Mutating a nanobody against an Alcanivorax head-closure protein

An arginine stands beside a leucine on a helix of the target, the head-closure protein from Alcanivorax, putting a positive charge at the edge of a greasy surface. The binder is a nanobody. Every structure and effect here comes from prediction, with no binding measured.

Target: MSAFYDRQAATAQRLLAQFGQPVTVSRVTGGTEDPLTGELTGQTPESYTPNGVLLNYSVKEAGDSRAAGNEIRTSDRKLLLAPFDVDPVVTDSVTVDGSEWTIIRIKTLRPAGQTLLHEIQVRK

Starting nanobody: QVQLVESGGGLVQTGGSLRLSCAASGRTDSILVVGWFRQAPGKEREFVSSIYWLVGDTFYANSVKGRFTISRDNAKNTVYLQMNSLKAEDTAVYYCAASDKFIIDLASPDEYDYWGQGTQVTVSS

A model of the two together, with the target as the first chain:
């Protein structure tokens, strides 16, 4: 990785460490369907606690999203999330400050194959 | 809305110094990075320097490294560009720019959401 990307990664890590807080990312995977009842059993809960920073969306970002056919609501927040063992998916549940948020959209910053952070639109 | 207003431009002789200011106003709580660009007549906008608003990390174009210093005054929502050892090739209109996003390519003007109107810097021999 170039020295420039190393400095950018260090900047991202400092931002998340100094201004971030623990974020719980939860999902459920796996499971076996009972062929007689259709009941799903054996699901595995998974939980990850990367640091994240909650930010407001700007008026410009909200306006641009509406013109592009996406929707950023005034109650939505931008979550900058540190890399963890797996990539987040929109079906994950996010908890920060004791509040549960729904993931609406994920943008991953991954130059040269290295994830620096995930930028996530979250909604209560 | 974020508004950026540059000041501090002027005429200065080669080897001199100048300090530019960029005052940010409006909804500034979402800003992650502030940078300076410059544009000489007939040329494209060129990256000069940037600072990450919260953590204070700074970045410089090779052409200005060691001569220019970017800084921030948290209390005034203002970013400064201290320009020392000025050369004729530093003559340009200097623009302040800001972004709500973490930027990988700091030198790309397209990555910046907000722009000031610019301030002229002229370096004469």
């Amino acid at each position: 990785m170039s020295a420039f990307y190393d400095r950018q990664a260090a900047t991202a890590q400092r931002l998340l460490a100094q201004f971030g807080q623990p974020v719980t990312v939860s999902r459920v995977t796996g499971g076996t369907e009972d062929p007689l009842t259709g009941e799903l059993t054996g699901q595995t809960p998974e939980s990850y606690t990367p640091n994240g920073v909650l930010l407001n969306y700007s008026v410009k970002e909200a306006g641009d999203s509406r013109a592009a056919g996406n929707e950023i609501r005034t109650s939505d927040r931008k979550l900058l999330l540190a890399p963890f063992d797996v990539d987040p998916v929109v079906t994950d549940s996010v908890t920060v400050d004791g509040s549960e948020w729904t993931i609406i959209r994920i943008k991953t910053l991954r130059p040269a194959g290295q994830t620096l952070l995930h930028e996530i639109q979250v909604r209560k | 809305q974020v508004q950026l207003v540059e000041s501090g431009g002027g005429l200065v002789q080669t080897g001199g110094s100048l300090r530019l200011s960029c005052a940010a106003s409006g909804r500034t709580d979402s800003i992650l990075v502030v940078g300076w660009f410059r544009q000489a007549p007939g040329k494209e906008r060129e990256f000069v320097s940037s600072i990450y608003w919260l953590v204070g990390d700074t970045f410089y174009a090779n052409s200005v490294k060691g001569r220019f210093t970017i800084s921030r005054d948290n209390a005034k929502n203002t970013v400064y560009l201290q320009m020392n050892s000025l050369k004729a090739e530093d003559t340009a209109v200097y623009y302040c720019a800001a972004s709500d996003k973490f930027i990988i390519d700091l030198a790309s003007p397209d990555e910046y959401d907000y722009w000031g109107q610019g301030t002229q810097v002229t370096v004469s021999s």

Numbering is sequential along each chain, without antibody conventions. Mutated residues are the binder's, and those they contact are the target's. Each variant is built on and compared with the template, the best design so far.

1. Q: Threonine 58 (CDR2) makes a backbone hydrogen bond to target Arg7. In CDR3, phenylalanine 102 packs against Thr11, Ala12, Leu109 and Leu117, while isoleucine 104 meets Gln8 and Pro111. Is mutating threonine 58 to tryptophan and both others to tyrosine beneficial, detrimental or neutral?

A: Detrimental, by prediction. No reliable pose emerges. Every side chain grows, so crowding is plausible, but none can be singled out.

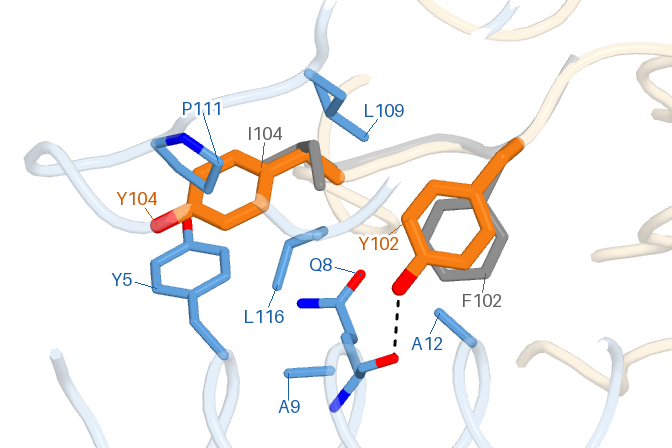
Phenylalanine 102 and isoleucine 104 to tyrosine near target Gln8, Ala12 and Leu109, with old side chains gray, new ones orange and target residues blue. Only one of the repeated predictions is pictured each time, with dashes for its possible hydrogen bonds; the discussion ignores those that don't recur across predictions.

2. Q: Aspartate 57 (CDR2) hydrogen-bonds to target Thr11 and forms a salt bridge with Arg14. Would aspartate 57 to leucine, with phenylalanine 102 to glutamate, bind better or worse?

A: Worse, the model predicts, and the placement is uncertain. Removing a salt bridge and putting charge among leucines could each be costly.

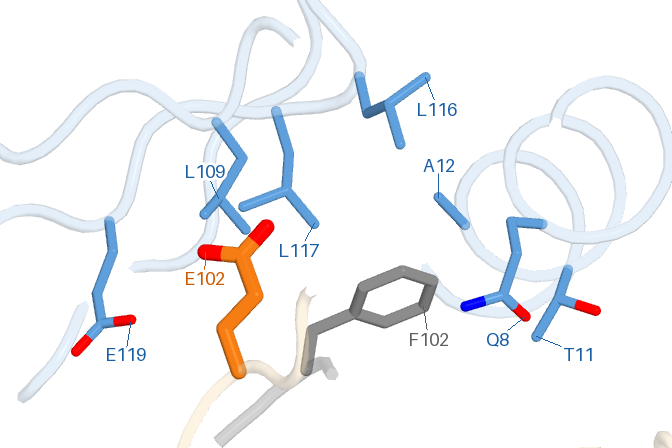
Phenylalanine 102 to glutamate, overlaid on the template's pose near target Ala12, Leu109 and Leu117.

3. Q: Leucine 54 (CDR2) rests on target Leu15 and Phe19. In CDR3, leucine 106 touches Phe4 and Gln8, and tyrosine 114 touches Lys60. What would you expect from leucine 54 to isoleucine, leucine 106 to proline and tyrosine 114 to phenylalanine?

A: Probably weaker binding, as modelled, with no dependable pose. Proline may distort the loop, though its effect is not isolated.

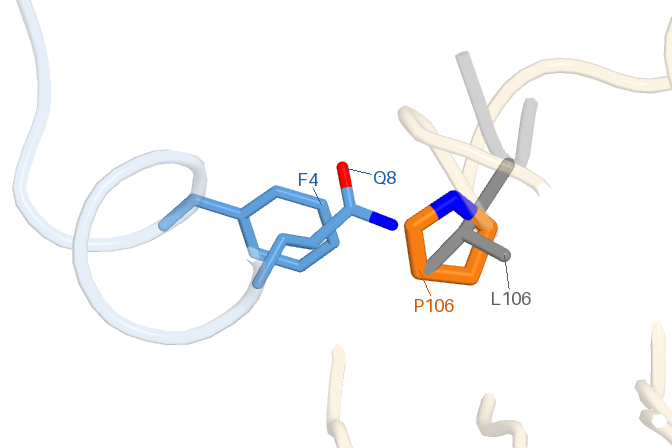
Leucine 106 to proline beside target Phe4 and Gln8.

4. Q: Aspartate 100 (CDR3) hydrogen-bonds to target Ser58 and, through backbone, Lys78, while lying against the like-charged Glu61. Aspartate 100 to glutamate: tighter, looser or the same?

A: About the same predicted binding, so the template stays. Both hydrogen bonds persist, as does the nearby like charge.

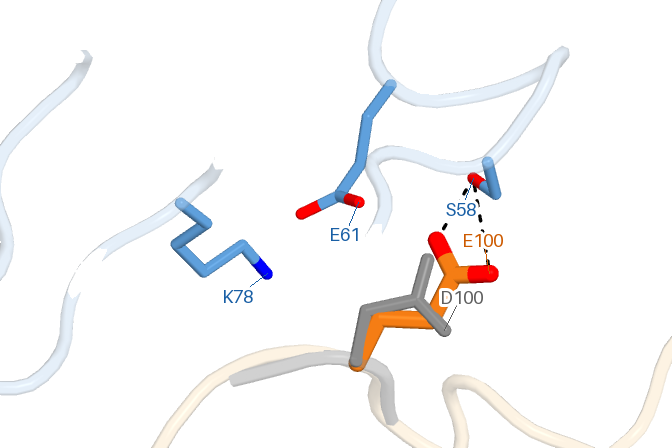
Aspartate 100 to glutamate among target Ser58, Glu61 and Lys78.

5. Q: Serine 30 (CDR1) grazes target Asn56 and Ser58, and tyrosine 52 (CDR2) leans on Thr11. How would you label serine 30 to lysine with tyrosine 52 to arginine?

A: Detrimental in the model, which cannot place the binder convincingly. Either long, positive side chain might be responsible.

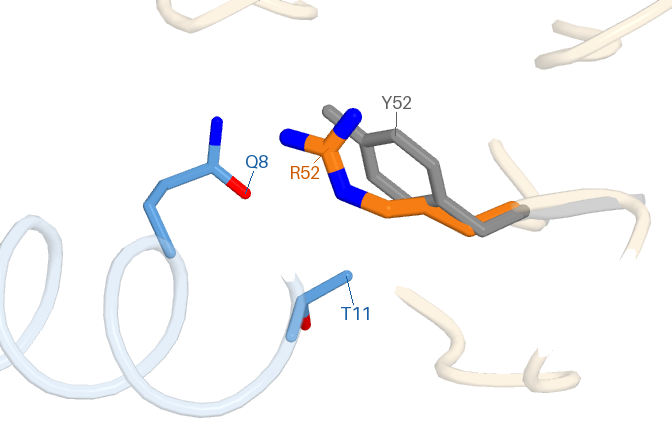
Tyrosine 52 to arginine, overlaid on the template's pose near target Gln8 and Thr11.

6. Q: Arginine 27 (CDR1) only brushes target Val59. Does arginine 27 to glutamine bind better or worse?

A: Better; predicted binding improves, and this becomes the template. Gln27 packs against Ser58 and hydrogen-bonds to the Val59 backbone, while binder Tyr52 gains a bond to Gln8. The shorter, neutral amide may fit this edge more easily.

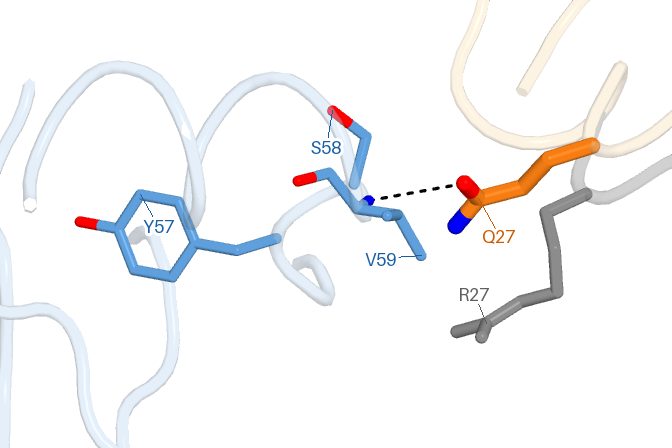
Arginine 27 to glutamine beside target Tyr57, Ser58 and Val59.

7. Q: Aspartate 100 still neighbors target Glu61, and glutamate 111 (CDR3) has no lasting contact. What should aspartate 100 to phenylalanine, with glutamate 111 to lysine, do to binding?

A: Probably strengthen it, by prediction; both carry forward. Phe100 lies against Tyr57 and Ser58 and keeps the Lys78 backbone bond, while Lys111 makes no steady contact. Binder Ser30 gains bonds to Asn56, though Gln27 loses its new contacts. Trading repulsion for packing may help, but the lysine could contribute too.

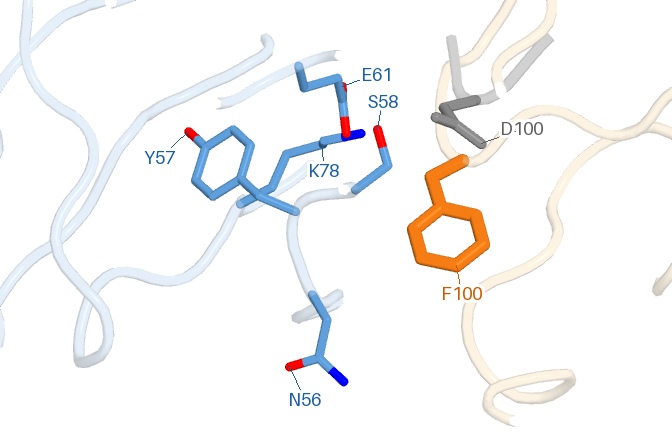
Aspartate 100 to phenylalanine near target Tyr57, Ser58 and Glu61.

8. Q: Phenylalanine 100 covers target Tyr57 and Ser58. What is your verdict on phenylalanine 100 to threonine?

A: Looser, as computed, so phenylalanine stays. Thr100 hydrogen-bonds to Glu61 but gives up the ring's packing. This suggests that covering the loop matters beyond simply removing a negative charge.

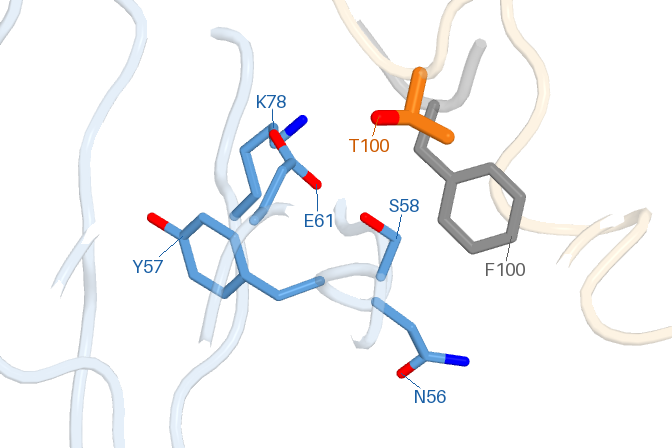
Phenylalanine 100 to threonine near target Tyr57, Ser58 and Glu61.

9. Q: Tyrosine 114 now rests on target Ser58. Is tyrosine 114 to tryptophan beneficial, detrimental or neutral?

A: Neutral in prediction, and not kept. The larger ring also meets Ser58. Binder Gln1 gains backbone partners at Tyr57 and Val59, without evident benefit.

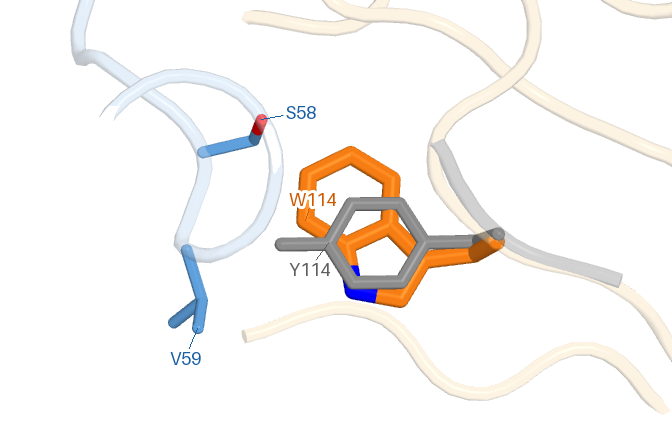
Tyrosine 114 to tryptophan beside target Ser58 and Val59.

10. Q: Tyrosine 52 hydrogen-bonds to target Gln8 and packs against Thr11. Would tyrosine 52 to phenylalanine bind better or worse?

A: Neither; predicted binding is about the same, and tyrosine stays. The Gln8 bond goes while Thr11 packing remains. Binder Phe102 now reaches Leu15, and Ile104 reaches Pro111, perhaps compensating.

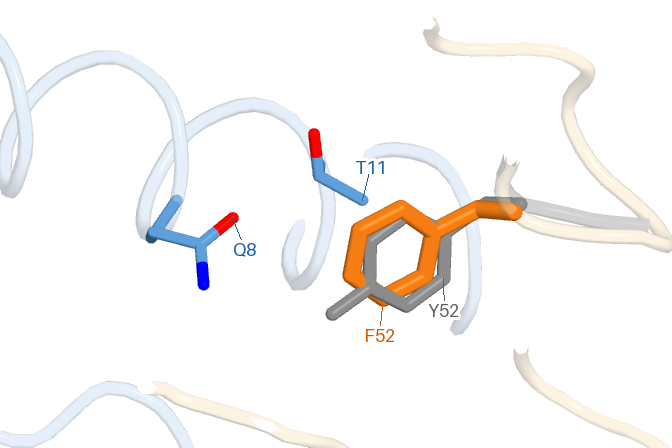
Tyrosine 52 to phenylalanine beside target Gln8 and Thr11.

11. Q: Aspartate 57 pairs with target Arg14, phenylalanine 100 covers Tyr57, and phenylalanine 102 meets Leu109 and Leu117. What would you expect from aspartate 57 to glutamine, phenylalanine 100 to tyrosine and phenylalanine 102 to glutamate?

A: Much weaker predicted binding, without a credible pose. As in variant 2, the salt-bridging charge is removed and a greasy patch is offered an acid, so these suspects remain entangled.

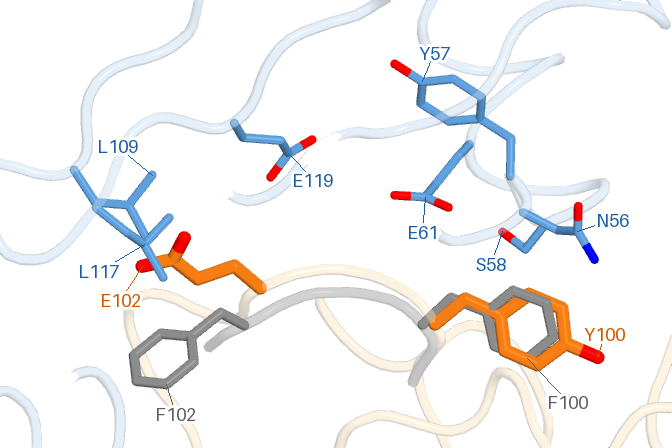
Phenylalanine 102 to glutamate and phenylalanine 100 to tyrosine, overlaid on the template's pose near target Tyr57, Leu109 and Leu117.

12. Q: Aspartate 29 (CDR1) skims target Leu55, and valine 55 (CDR2) nestles against Arg14, Leu15 and Phe19. Aspartate 29 to leucine with valine 55 to phenylalanine: tighter, looser or the same?

A: Far looser, the model predicts, and no pose is trustworthy. The ring may crowd the helix, or losing aspartate may unsettle CDR1.

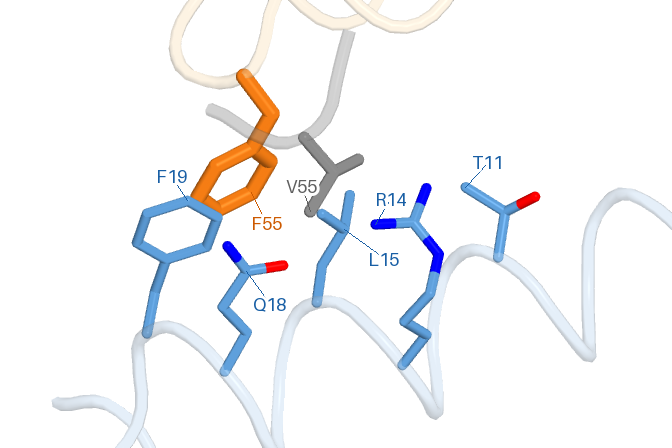
Valine 55 to phenylalanine near target Arg14, Leu15 and Phe19.

13. Q: Tyrosine 52 contacts target Gln8 and Thr11, lysine 101 (CDR3) lies against Glu61, and tyrosine 114 touches Ser58. How would you label tyrosine 52 to arginine, lysine 101 to serine and tyrosine 114 to phenylalanine?

A: Beneficial, by prediction; all three enter the template. Arg52 and Phe114 preserve their predecessors' contacts, Ser101 hydrogen-bonds to Glu61, and binder Gln1 engages the target's Tyr57 to Val59 stretch. The credit cannot be divided. Arg52 and Phe114 each appeared in a losing variant, so their partners or the template probably mattered.

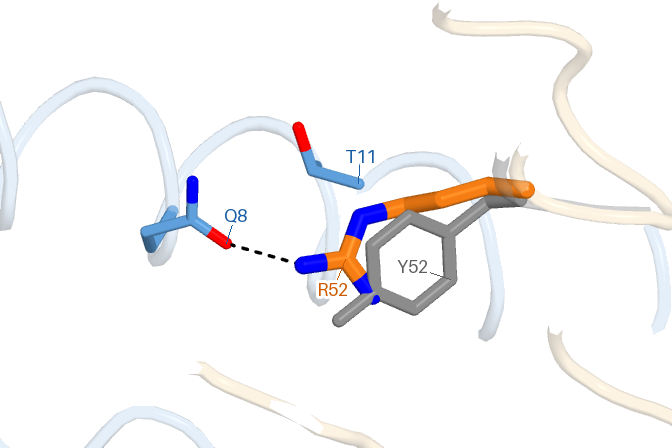
Tyrosine 52 to arginine beside target Gln8 and Thr11.

14. Q: Glutamine 27 now packs against target Asn56. Does glutamine 27 to asparagine bind better or worse?

A: Neither, as modelled, so glutamine remains. Asn27 hydrogen-bonds to Asn56 while binder Ser30 loses a bond to it, apparently an even trade.

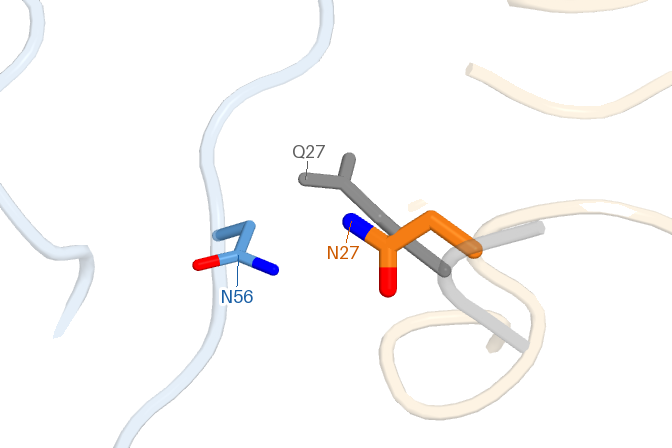
Glutamine 27 to asparagine beside target Asn56.

15. Q: Aspartate 113 (CDR3) touches target Ser58, close to the like-charged Glu61. What should aspartate 113 to glutamate do to binding?

A: Probably weaken it, by prediction, so aspartate stays. Glu113 reaches Lys60 but remains near Glu61. Binder Asp110 loses its backbone bond to Lys60 and Leu32 leaves Leu15, hinting that the extra length shifts the fit.

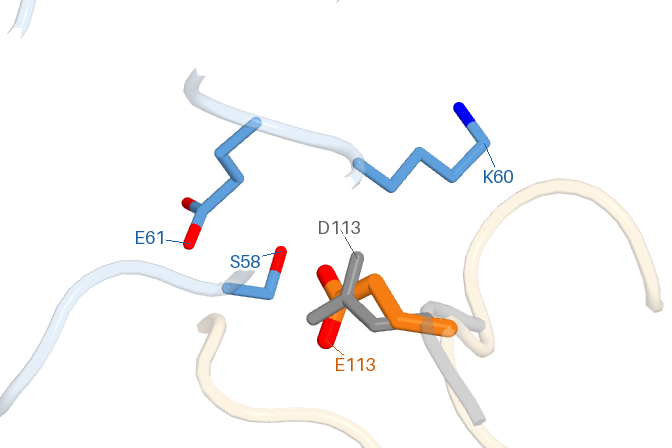
Aspartate 113 to glutamate among target Ser58, Lys60 and Glu61.

16. Q: Isoleucine 104 sits among target Phe4, Leu109, Pro111 and Leu116, serine 108 (CDR3) has no stable contact, and phenylalanine 114 touches Ser58. What is your verdict on isoleucine 104 to leucine, serine 108 to proline and phenylalanine 114 to tyrosine?

A: Far looser in prediction, with no convincing pose. Tyrosine was accommodated earlier, so suspicion falls more on the reshaped side chain at 104 or on proline constraining the loop.

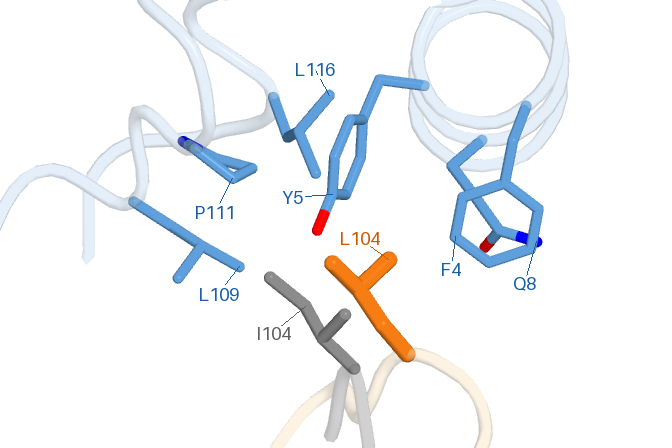
Isoleucine 104 to leucine among target Phe4, Leu109, Pro111 and Leu116.

The best design is variant 13, carrying Gln27, Arg52, Phe100, Ser101, Lys111 and Phe114. It is predicted to bind far better than the starting nanobody, with a confidently modelled interface.

Final nanobody: QVQLVESGGGLVQTGGSLRLSCAASGQTDSILVVGWFRQAPGKEREFVSSIRWLVGDTFYANSVKGRFTISRDNAKNTVYLQMNSLKAEDTAVYYCAASFSFIIDLASPDKYDFWGQGTQVTVSS

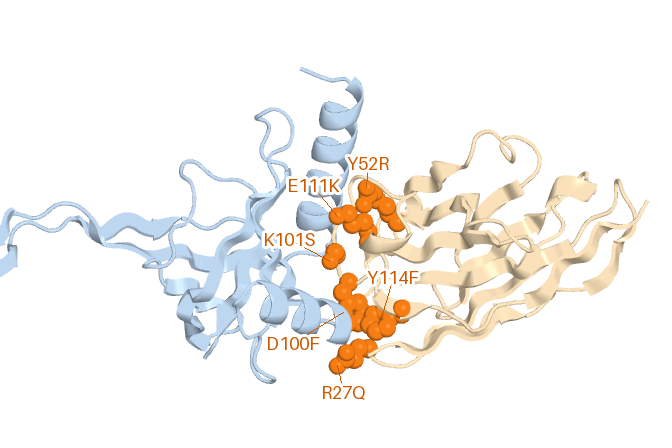
The final complex, with the target pale blue, the binder pale orange and side chains that differ from the start as orange spheres.

The predictions favor a hydrophobic center, with binder Phe102 and Ile104 against the surface around target Leu109, and binder Leu54 and Val55 by target Leu15. Beside it, binder Asp57 supplies an acid for target Arg14. These positions were mutated only in combinations, so their individual importance is inferred.

Near the target's Asn56 to Glu61 stretch, the predictions favor phenylalanine at binder position 100, a neutral amide at 27 and an aromatic ring at 114. Position 52 accommodates tyrosine, phenylalanine or, in the final setting, arginine against target Thr11. They disfavor threonine at 100 and a longer acid at 113, and, less certainly, charge at 102, extra bulk at 55 and proline at 106 or 108.